# Reading a nanobody's interface with YqfC

The starting design is a 115-residue nanobody modelled against the sporulation protein YqfC from Halobacteroidaceae, of which the sequence here may be a single domain. All structures and outcomes are computed: a prediction, rather than a laboratory measurement, decides how each design fares.

Target sequence: MSQDREFIEELKNKFAELFEMPKDTVLDAPRISMVGNMELTLENHRGIIEYTEDQVRIRINSGQVVISGAELIIADLTKQTVNIKGQIIDISFKF

Starting nanobody: QVQLVESGGGLVQAGGSLRLSCAASGFTVKYVEIYWYRQAPGKEREWVAAIEALDSDTEYADSVKGRFTISRDNAKNTVYLQMNSLKPEDTAVYYCYVEKSNDYWGQGTQVTVSA

The predicted pose of the binder on its target:
């Protein structure tokens, strides 16, 4: 009874907060695009946390994107985008 | 094996300056985001500053903005925290920190700011 209702109210509050957020914040959401498992582009990143040939960890507004694989290379890095090439095996998120 | 060794702490009067060093081994500081944290007696450890991997962008806690500067010397594999305009509230043990597969903390260096 109270747990289900409390959970639903929390979801509604989260949606209201997101809906009332400035457009800049919504447009700043991370976007991932891929070419097969060989190339990944992440837009609207907040910086690189760790870069090795087996793992690239990237900060985003909600947490981290962890890209795991082999022979990973950051082929291009700007303030808005990061392009990663190599053998991508796993993509995970840490919130 | 990952190791972080802080140095450069000491006793200084309010308004003074200190530069802390964090010598890293077992990884290359250029490729890992590195943080400074501090812990005053009886308080929780708090974040102070960070320097990003690769392109040296920096971030600071509001309480230290404009007074502290984090930097990196890739040739020496060392991260620095330049602390200016020190206040008694900055008294703490200062730690450098990295998150790789595990959390790695240095041993800490004591900074004491007298009135």

Numbering runs sequentially along each chain rather than by an antibody scheme. The nanobody lies along a target strand, where its Tyr31 and Glu33 (CDR1) and Ala53 (CDR2) form backbone hydrogen bonds with the target's Tyr51, Ile49 and Ile48, respectively, and rest against those residues. Nanobody Leu54 sits against target Ile48, Tyr51 and Leu77.

Charges surround this pairing. The target's Arg59 takes a salt bridge from Glu33 and a hydrogen bond from Tyr35. In CDR3, Glu99 pairs with target Arg57 and Lys94, and Lys100 with target Glu50.

Substitutions are always in the nanobody. Each design is made from, and compared with, the baseline, meaning the best design so far.

## The strand pairing and nearby charges

What does Glu33Ala/Glu99Ala do to the starting design? Predicted binding is weaker. Alanine cannot maintain the salt bridges from Glu33 to target Arg59 or from Glu99 to target Arg57 and Lys94, and no reliable pose emerges. Lost charge pairing is a plausible cause, though the two substitutions cannot be judged separately.

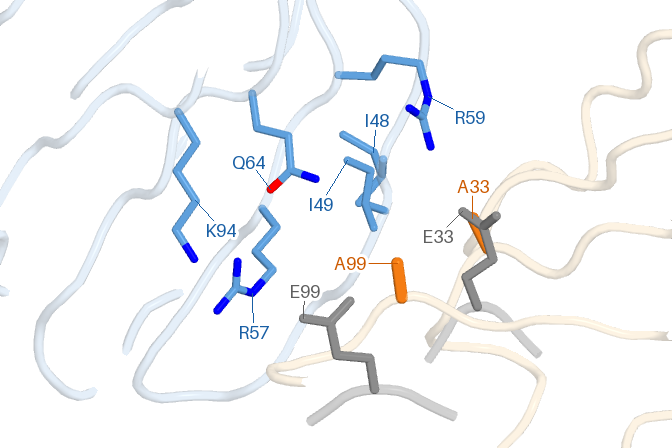
Glu33Ala/Glu99Ala near target Arg57, Arg59 and Lys94, with old side chains in gray, new ones in orange and target residues in blue. Throughout, dashed lines are the polar contacts of just the one model drawn; some don't hold up in repeat predictions, and the text doesn't count them.

How does Glu33Gln/Leu54Phe fare? It is a poorer predicted binder. Glutamine removes the charge facing target Arg59, while phenylalanine puts a rigid ring where leucine fitted against target Ile48, Tyr51 and Leu77. The model cannot place this design with confidence, and either change could be responsible.

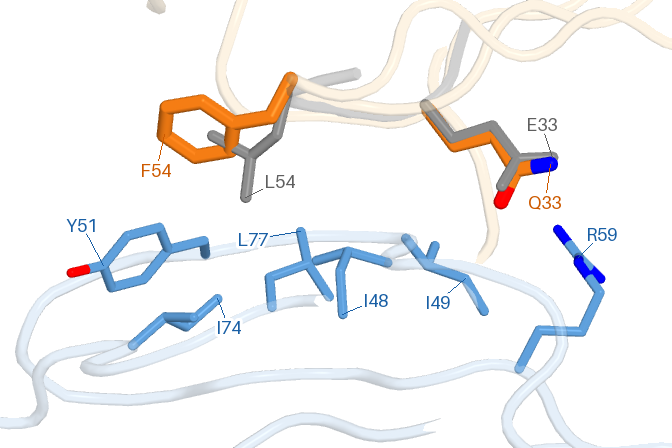
Leu54Phe/Glu33Gln laid onto the earlier design's pose, near target Tyr51, Arg59 and Leu77.

What about Tyr31Val/Lys100His? The pair is predicted to weaken binding, and the pose is again uncertain. Valine offers less surface than the ring that lay against target Tyr51. Histidine, shorter than lysine and mostly neutral, is unlikely to keep the salt bridge to target Glu50.

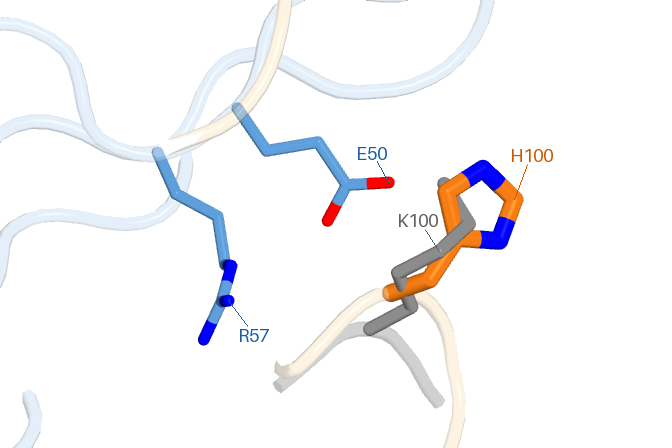
Lys100His laid onto the earlier design's pose, with target Glu50 and Arg57.

And Glu33Gln alone? This design is predicted to bind more weakly, with no dependable pose. Glutamine has nearly the shape of glutamate, which suggests that the starting design relies on the charge paired with target Arg59. The starting design remains the baseline.

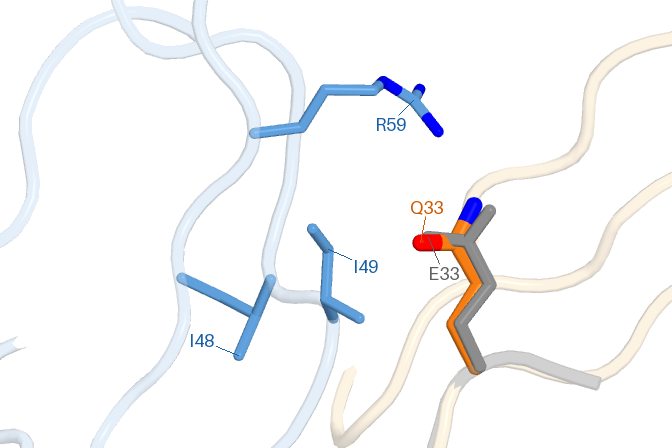
Glu33Gln beside target Ile48, Ile49 and Arg59.

## Around the target's Gly47 and Arg57

What follows from Tyr35Asp/Glu52Tyr? Predicted binding is far stronger, and this design becomes the baseline. In CDR2, Glu52 only grazed the target, whereas Tyr52 lies against target Gly47, Ile48 and Arg59. A flat ring plausibly suits the backbone that glycine leaves exposed. Asp35 gives up the hydrogen bond to target Arg59 and makes no lasting contact.

The pose also shifts. Nanobody Ser56 now hydrogen-bonds to the backbone of target Ile48 and touches target Leu77, while Leu54 leaves target Ile48 and Lys100 stops packing against target Glu50. The new ring is a tempting explanation, but the gain belongs to the pair.

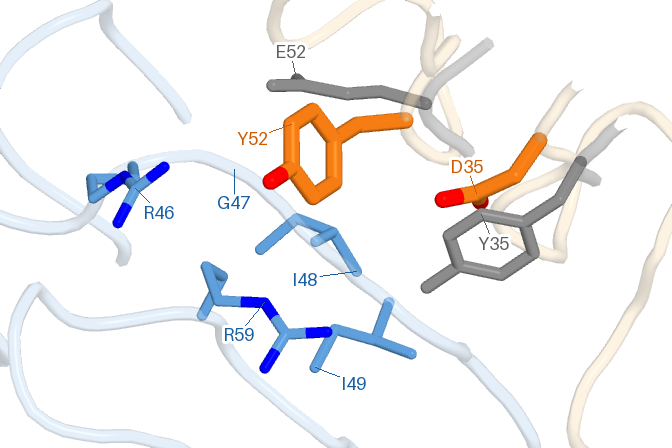
Glu52Tyr/Tyr35Asp with target Gly47, Ile48 and Arg59.

How does Glu99His compare with this new baseline? It is predicted to weaken binding. Histidine keeps the backbone hydrogen bond to target Arg57 and touches target Ile49, and nanobody Val32 settles against target Glu50. However, the salt bridges to target Arg57 and Lys94 disappear, along with a hydrogen bond to target Gln64. This basic patch appears to value an acidic partner above the added packing.

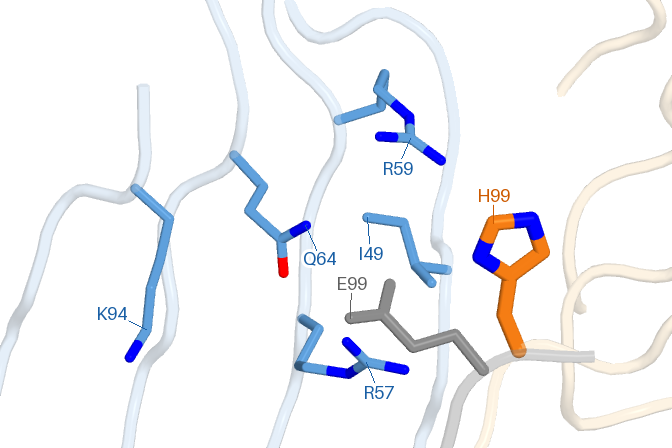
Glu99His among target Ile49, Arg57, Gln64 and Lys94.

What happens with Tyr52Leu/Ser56Trp? The design is predicted to bind much more weakly. Leu52 keeps contact with target Gly47 but not with Ile48 or Arg59. Trp56 spreads over target His45, Gly47, Leu77, Thr78 and Lys79, yet loses serine's hydrogen bond to the target backbone. Nanobody Leu54 also leaves target Leu77, and nanobody Asp57 loses its salt bridge to target Lys79. The bulky ring may gain its contacts at its neighbors' expense.

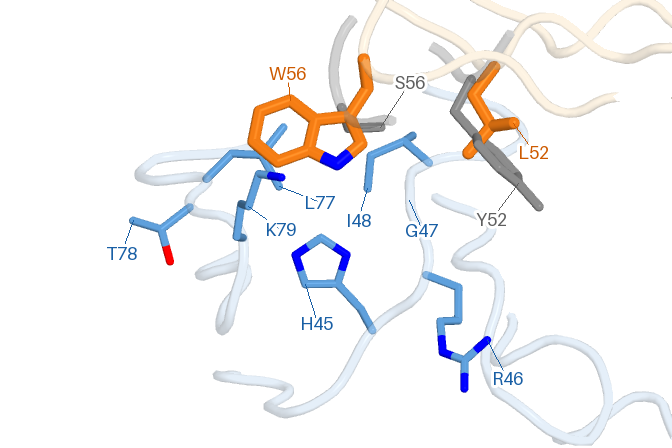
Ser56Trp/Tyr52Leu near target His45, Gly47, Ile48, Leu77 and Lys79.

What is the effect of Ser56Tyr/Glu99Leu? Predicted binding is far weaker, and the model finds no convincing pose. A large ring replaces the small serine that bonded to the backbone of target Ile48, and a nonpolar side chain replaces the acid facing target Arg57 and Lys94. The second change echoes Glu99His, but its share of the loss is unknown.

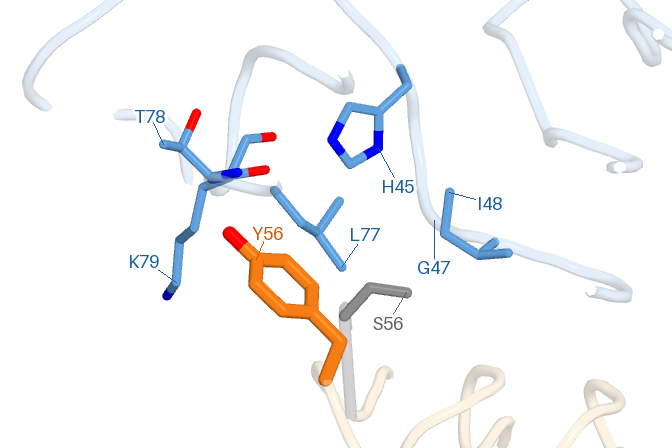
Ser56Tyr beside target Gly47, Ile48, Leu77 and Lys79.

Where does Tyr52His/Leu54Phe lead? It gives a much poorer predicted binder. His52 touches target Gly47 and hydrogen-bonds to the backbone of target Arg46, but lets go of target Ile48 and Arg59. Phe54 adds target Ile74 to leucine's contacts with Tyr51 and Leu77. Nanobody Asp55 moves against target Leu77, while Ser56 loses both that contact and its hydrogen bond. The new contacts apparently fail to make up for this rearrangement of CDR2.

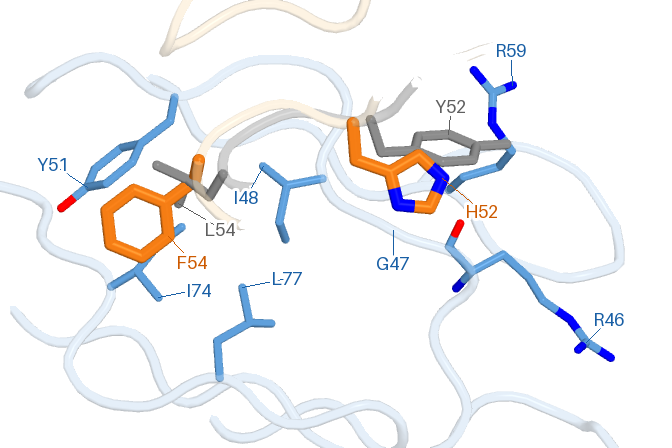
Tyr52His/Leu54Phe with target Arg46, Gly47, Tyr51, Ile74 and Leu77.

What does Tyr52Val do by itself? Predicted binding is weaker. Valine hardly reaches target Arg46, Gly47 and Ile48, and the pose shifts. Nanobody Leu54 returns to target Ile48 and Asp55 meets target Leu77, while Ser56 loses its hydrogen bond and packing. This single substitution suggests that Tyr52 both covers the target surface and helps position the rest of CDR2.

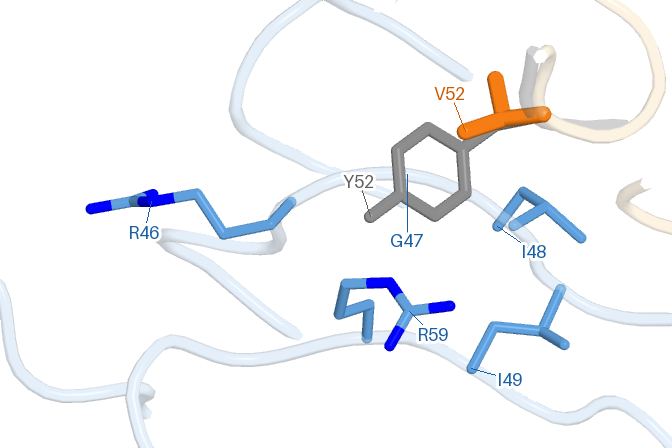
Tyr52Val near target Arg46, Gly47, Ile48 and Arg59.

## Facing the target's Glu50

How does Val32Tyr fare? It is predicted to strengthen binding and is carried into the baseline. In CDR1, valine only brushed target Ile49 and Glu50. Tyrosine packs against Glu50 and hydrogen-bonds to it, while nanobody Lys100 loses its salt bridge to the same residue. A long ring with a hydroxyl tip seems to serve this glutamate better than the flexible lysine did.

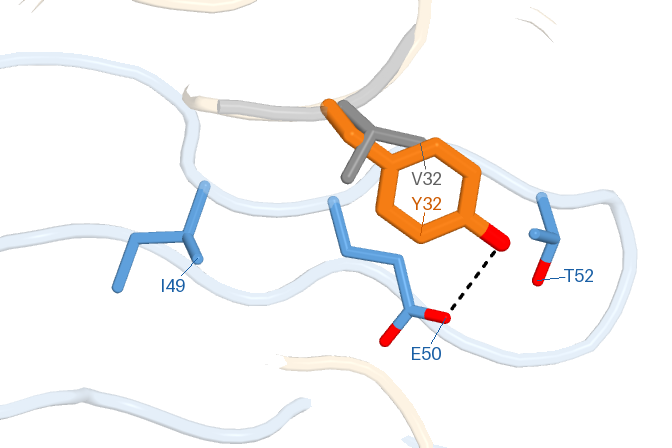
Val32Tyr beside target Ile49, Glu50 and Thr52.

What comes of Tyr32Asp/Lys100Phe? The pair is predicted to weaken binding greatly, and no trustworthy pose remains. Aspartate removes the ring and sets a negative charge near target Glu50, where repulsion is likely. Lys100 had only a glancing contact with target Arg57, but phenylalanine also removes its ability to pair with Glu50 again.

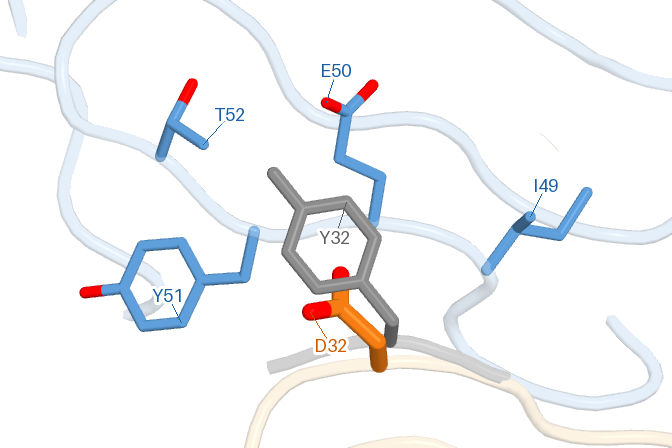
Tyr32Asp laid onto the earlier design's pose, near target Glu50, Tyr51 and Thr52.

And Tyr32Asn/Asp55Ala? This design is a poorer predicted binder. Asparagine can form hydrogen bonds but seems too short here, scarcely reaching target Ile49 and Glu50. In CDR2, Ala55 loses aspartate's contact with target Leu77. Nanobody Lys100 recovers its salt bridge to target Glu50, which is evidently not enough to compensate.

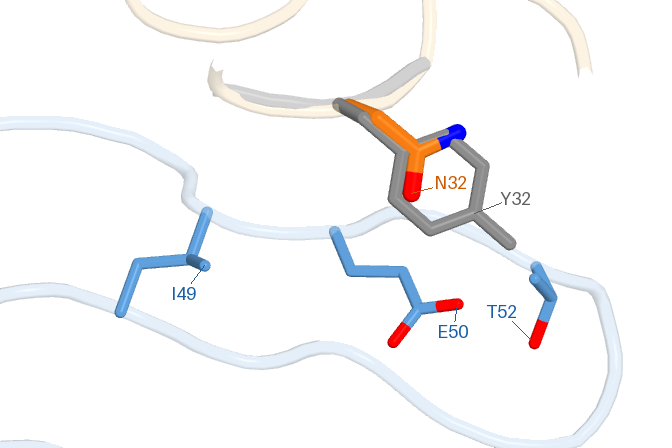
Tyr32Asn with target Ile49, Glu50 and Thr52.

What does Tyr32Lys/Glu99Tyr bring? Predicted binding is much weaker. Lys32 rests against target Glu50, but despite its positive charge forms neither a salt bridge nor a hydrogen bond there. Tyr99 has no steady hold on the target, giving up glutamate's links to Arg57, Gln64 and Lys94. Nanobody Lys100 pairs with target Glu50 again, and Tyr52 and Ser56 gain packing on target Ile49 and Ile48, respectively. The lost polar interactions probably outweigh these additions.

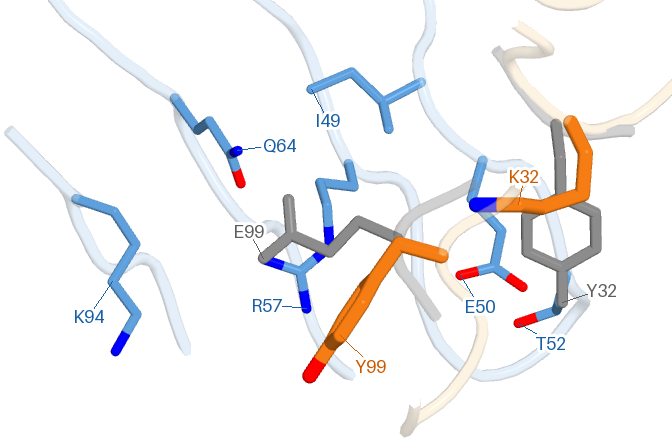
Tyr32Lys/Glu99Tyr near target Glu50, Arg57, Gln64 and Lys94.

## Along the target's Ile48 and Ile49

What happens with Ala53Phe? The design is predicted to bind far more weakly, and its position on the target becomes uncertain. Ala53 sits against target Ile48 with their backbones hydrogen-bonded. Such close pairing probably leaves no room for a phenyl ring.

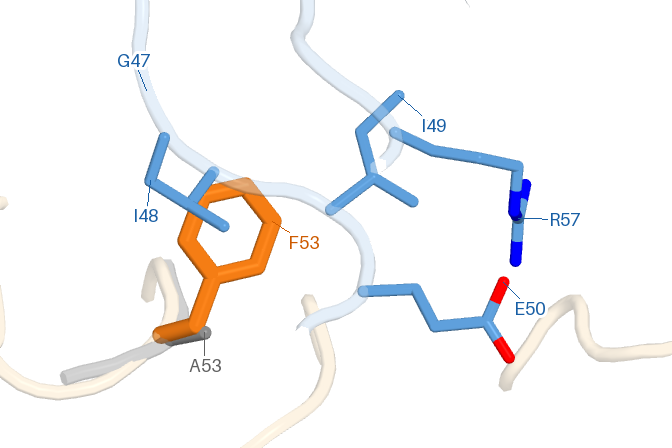
Ala53Phe laid onto the earlier design's pose, near target Gly47, Ile48 and Ile49.

How does Tyr52Trp compare? Predicted binding is weaker. Tryptophan keeps the contacts that tyrosine makes in this baseline, with target Arg46, Gly47 and Arg59, and adds a hydrogen bond to the backbone of Arg46. The contacts do not explain the result, though it shows that a larger ring need not be favored.

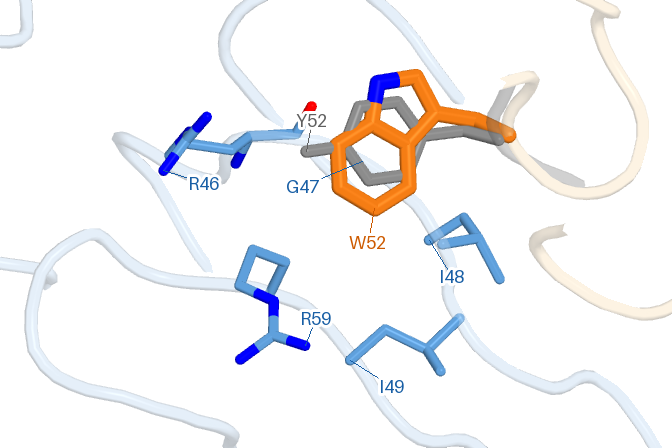
Tyr52Trp with target Arg46, Gly47 and Arg59.

What about Glu33Ile/Tyr52Arg? It is a far poorer predicted binder, without a settled pose. Isoleucine removes the salt bridge to target Arg59, and arginine replaces the ring against target Arg46, Gly47 and Arg59. Bringing a positive charge toward those arginines while removing a negative one could well be unfavorable.

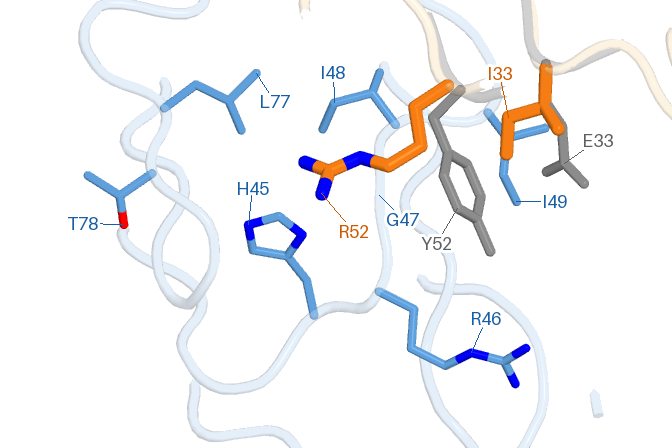
Tyr52Arg/Glu33Ile laid onto the earlier design's pose, near target Arg46, Gly47, Ile48 and Ile49.

What is the effect of Glu33Ala/Lys100Arg? This design is predicted to bind more tightly and becomes the baseline. Ala33 keeps the backbone hydrogen bond and packing with target Ile49 but loses the salt bridge to target Arg59. Arg100, like lysine before it, only skims target Arg57. These contacts do not account for the gain, and neither substitution can be credited alone.

The salt bridge that seemed important in the starting design is dispensable here. One possible reason is that Tyr52 now lies against target Arg59: every earlier design that replaced Glu33 lacked that tyrosine.

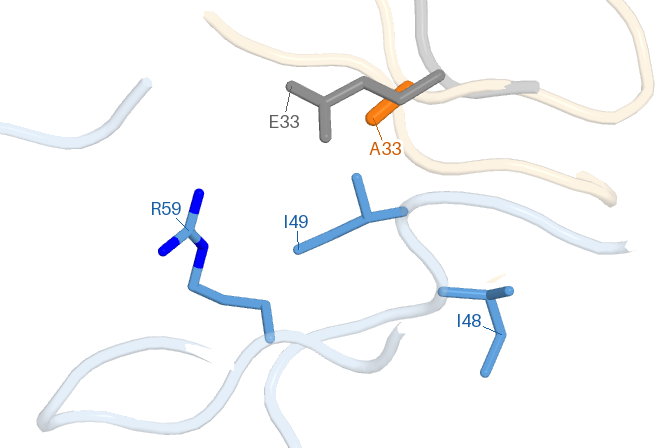
Glu33Ala beside target Ile48, Ile49 and Arg59.

How does Tyr32His/Tyr97Ala fare? It is predicted to weaken binding sharply. His32 still lies against target Glu50 but lacks tyrosine's hydrogen bond. Position 97 has no steady target contact before or after, so any effect from it is probably indirect. Nanobody Glu99 trades its salt bridge to target Lys94 for one to target Arg59 and touches target Ile49. Target Arg46 loses both the packing of nanobody Tyr52 and a salt bridge from nanobody Glu59. The disturbance is widespread and cannot be assigned to either substitution.

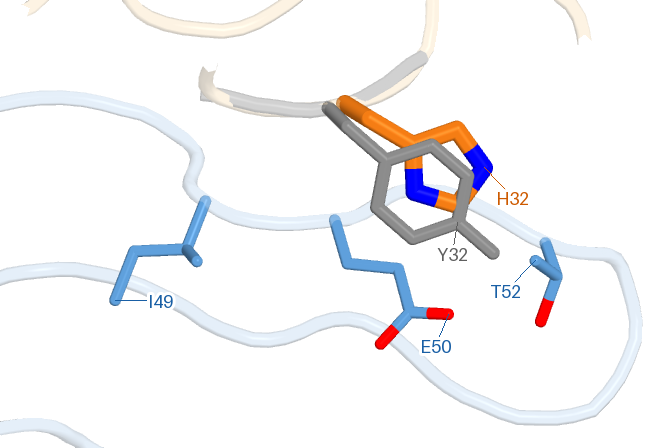
Tyr32His near target Ile49, Glu50 and Thr52.

## What the target asks of a binder

The best design carries Val32Tyr/Glu33Ala/Tyr35Asp/Glu52Tyr/Lys100Arg. Its predicted binding is far stronger than the starting design's, and its interface is modelled with confidence.

Final nanobody: QVQLVESGGGLVQAGGSLRLSCAASGFTVKYYAIDWYRQAPGKEREWVAAIYALDSDTEYADSVKGRFTISRDNAKNTVYLQMNSLKPEDTAVYYCYVERSNDYWGQGTQVTVSA

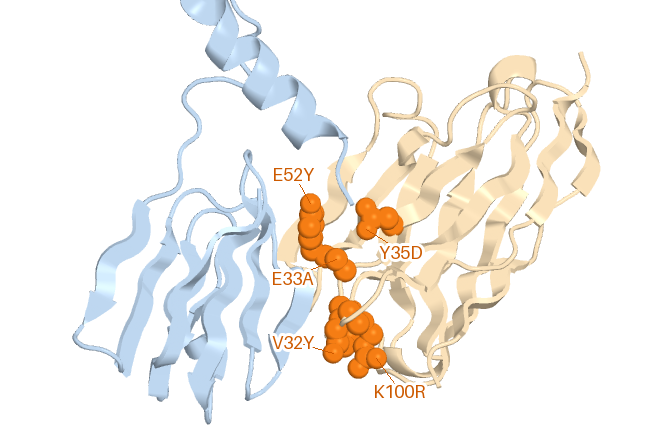
The whole final complex, with the target in pale blue, the nanobody in pale orange and the side chains that differ from the start as orange spheres.

The predictions favor a binder that pairs its backbone with the target's Ile48, Ile49 and Tyr51, here through Ala53, Ala33 and Tyr31. Position 53 appears to need a small side chain. Position 33 can do without its acid in the later setting that includes Tyr52 and Arg100.

They also favor tyrosine at two nanobody positions. Tyr32 offers target Glu50 both a ring and a hydrogen bond, while Tyr52 covers target Arg46 through Ile49 and reaches Arg59. Nearby, the best design keeps Leu54 against target Tyr51 and Leu77, and a small, polar Ser56 bonded to the backbone of target Ile48. Acids meet the basic surroundings: nanobody Glu99 pairs with target Arg57 and Lys94, nanobody Asp57 with target Lys79, and nanobody Glu59 with target Arg46.

The predictions argue most directly against bulk at position 53, loss of the acid at 99, and valine or tryptophan in place of Tyr52. Large rings at 54 or 56 and replacements for Tyr32 also fare poorly, though only in combination with other substitutions. Overall, they favor side chains that fit around the backbone pairing over those that merely touch more of the target.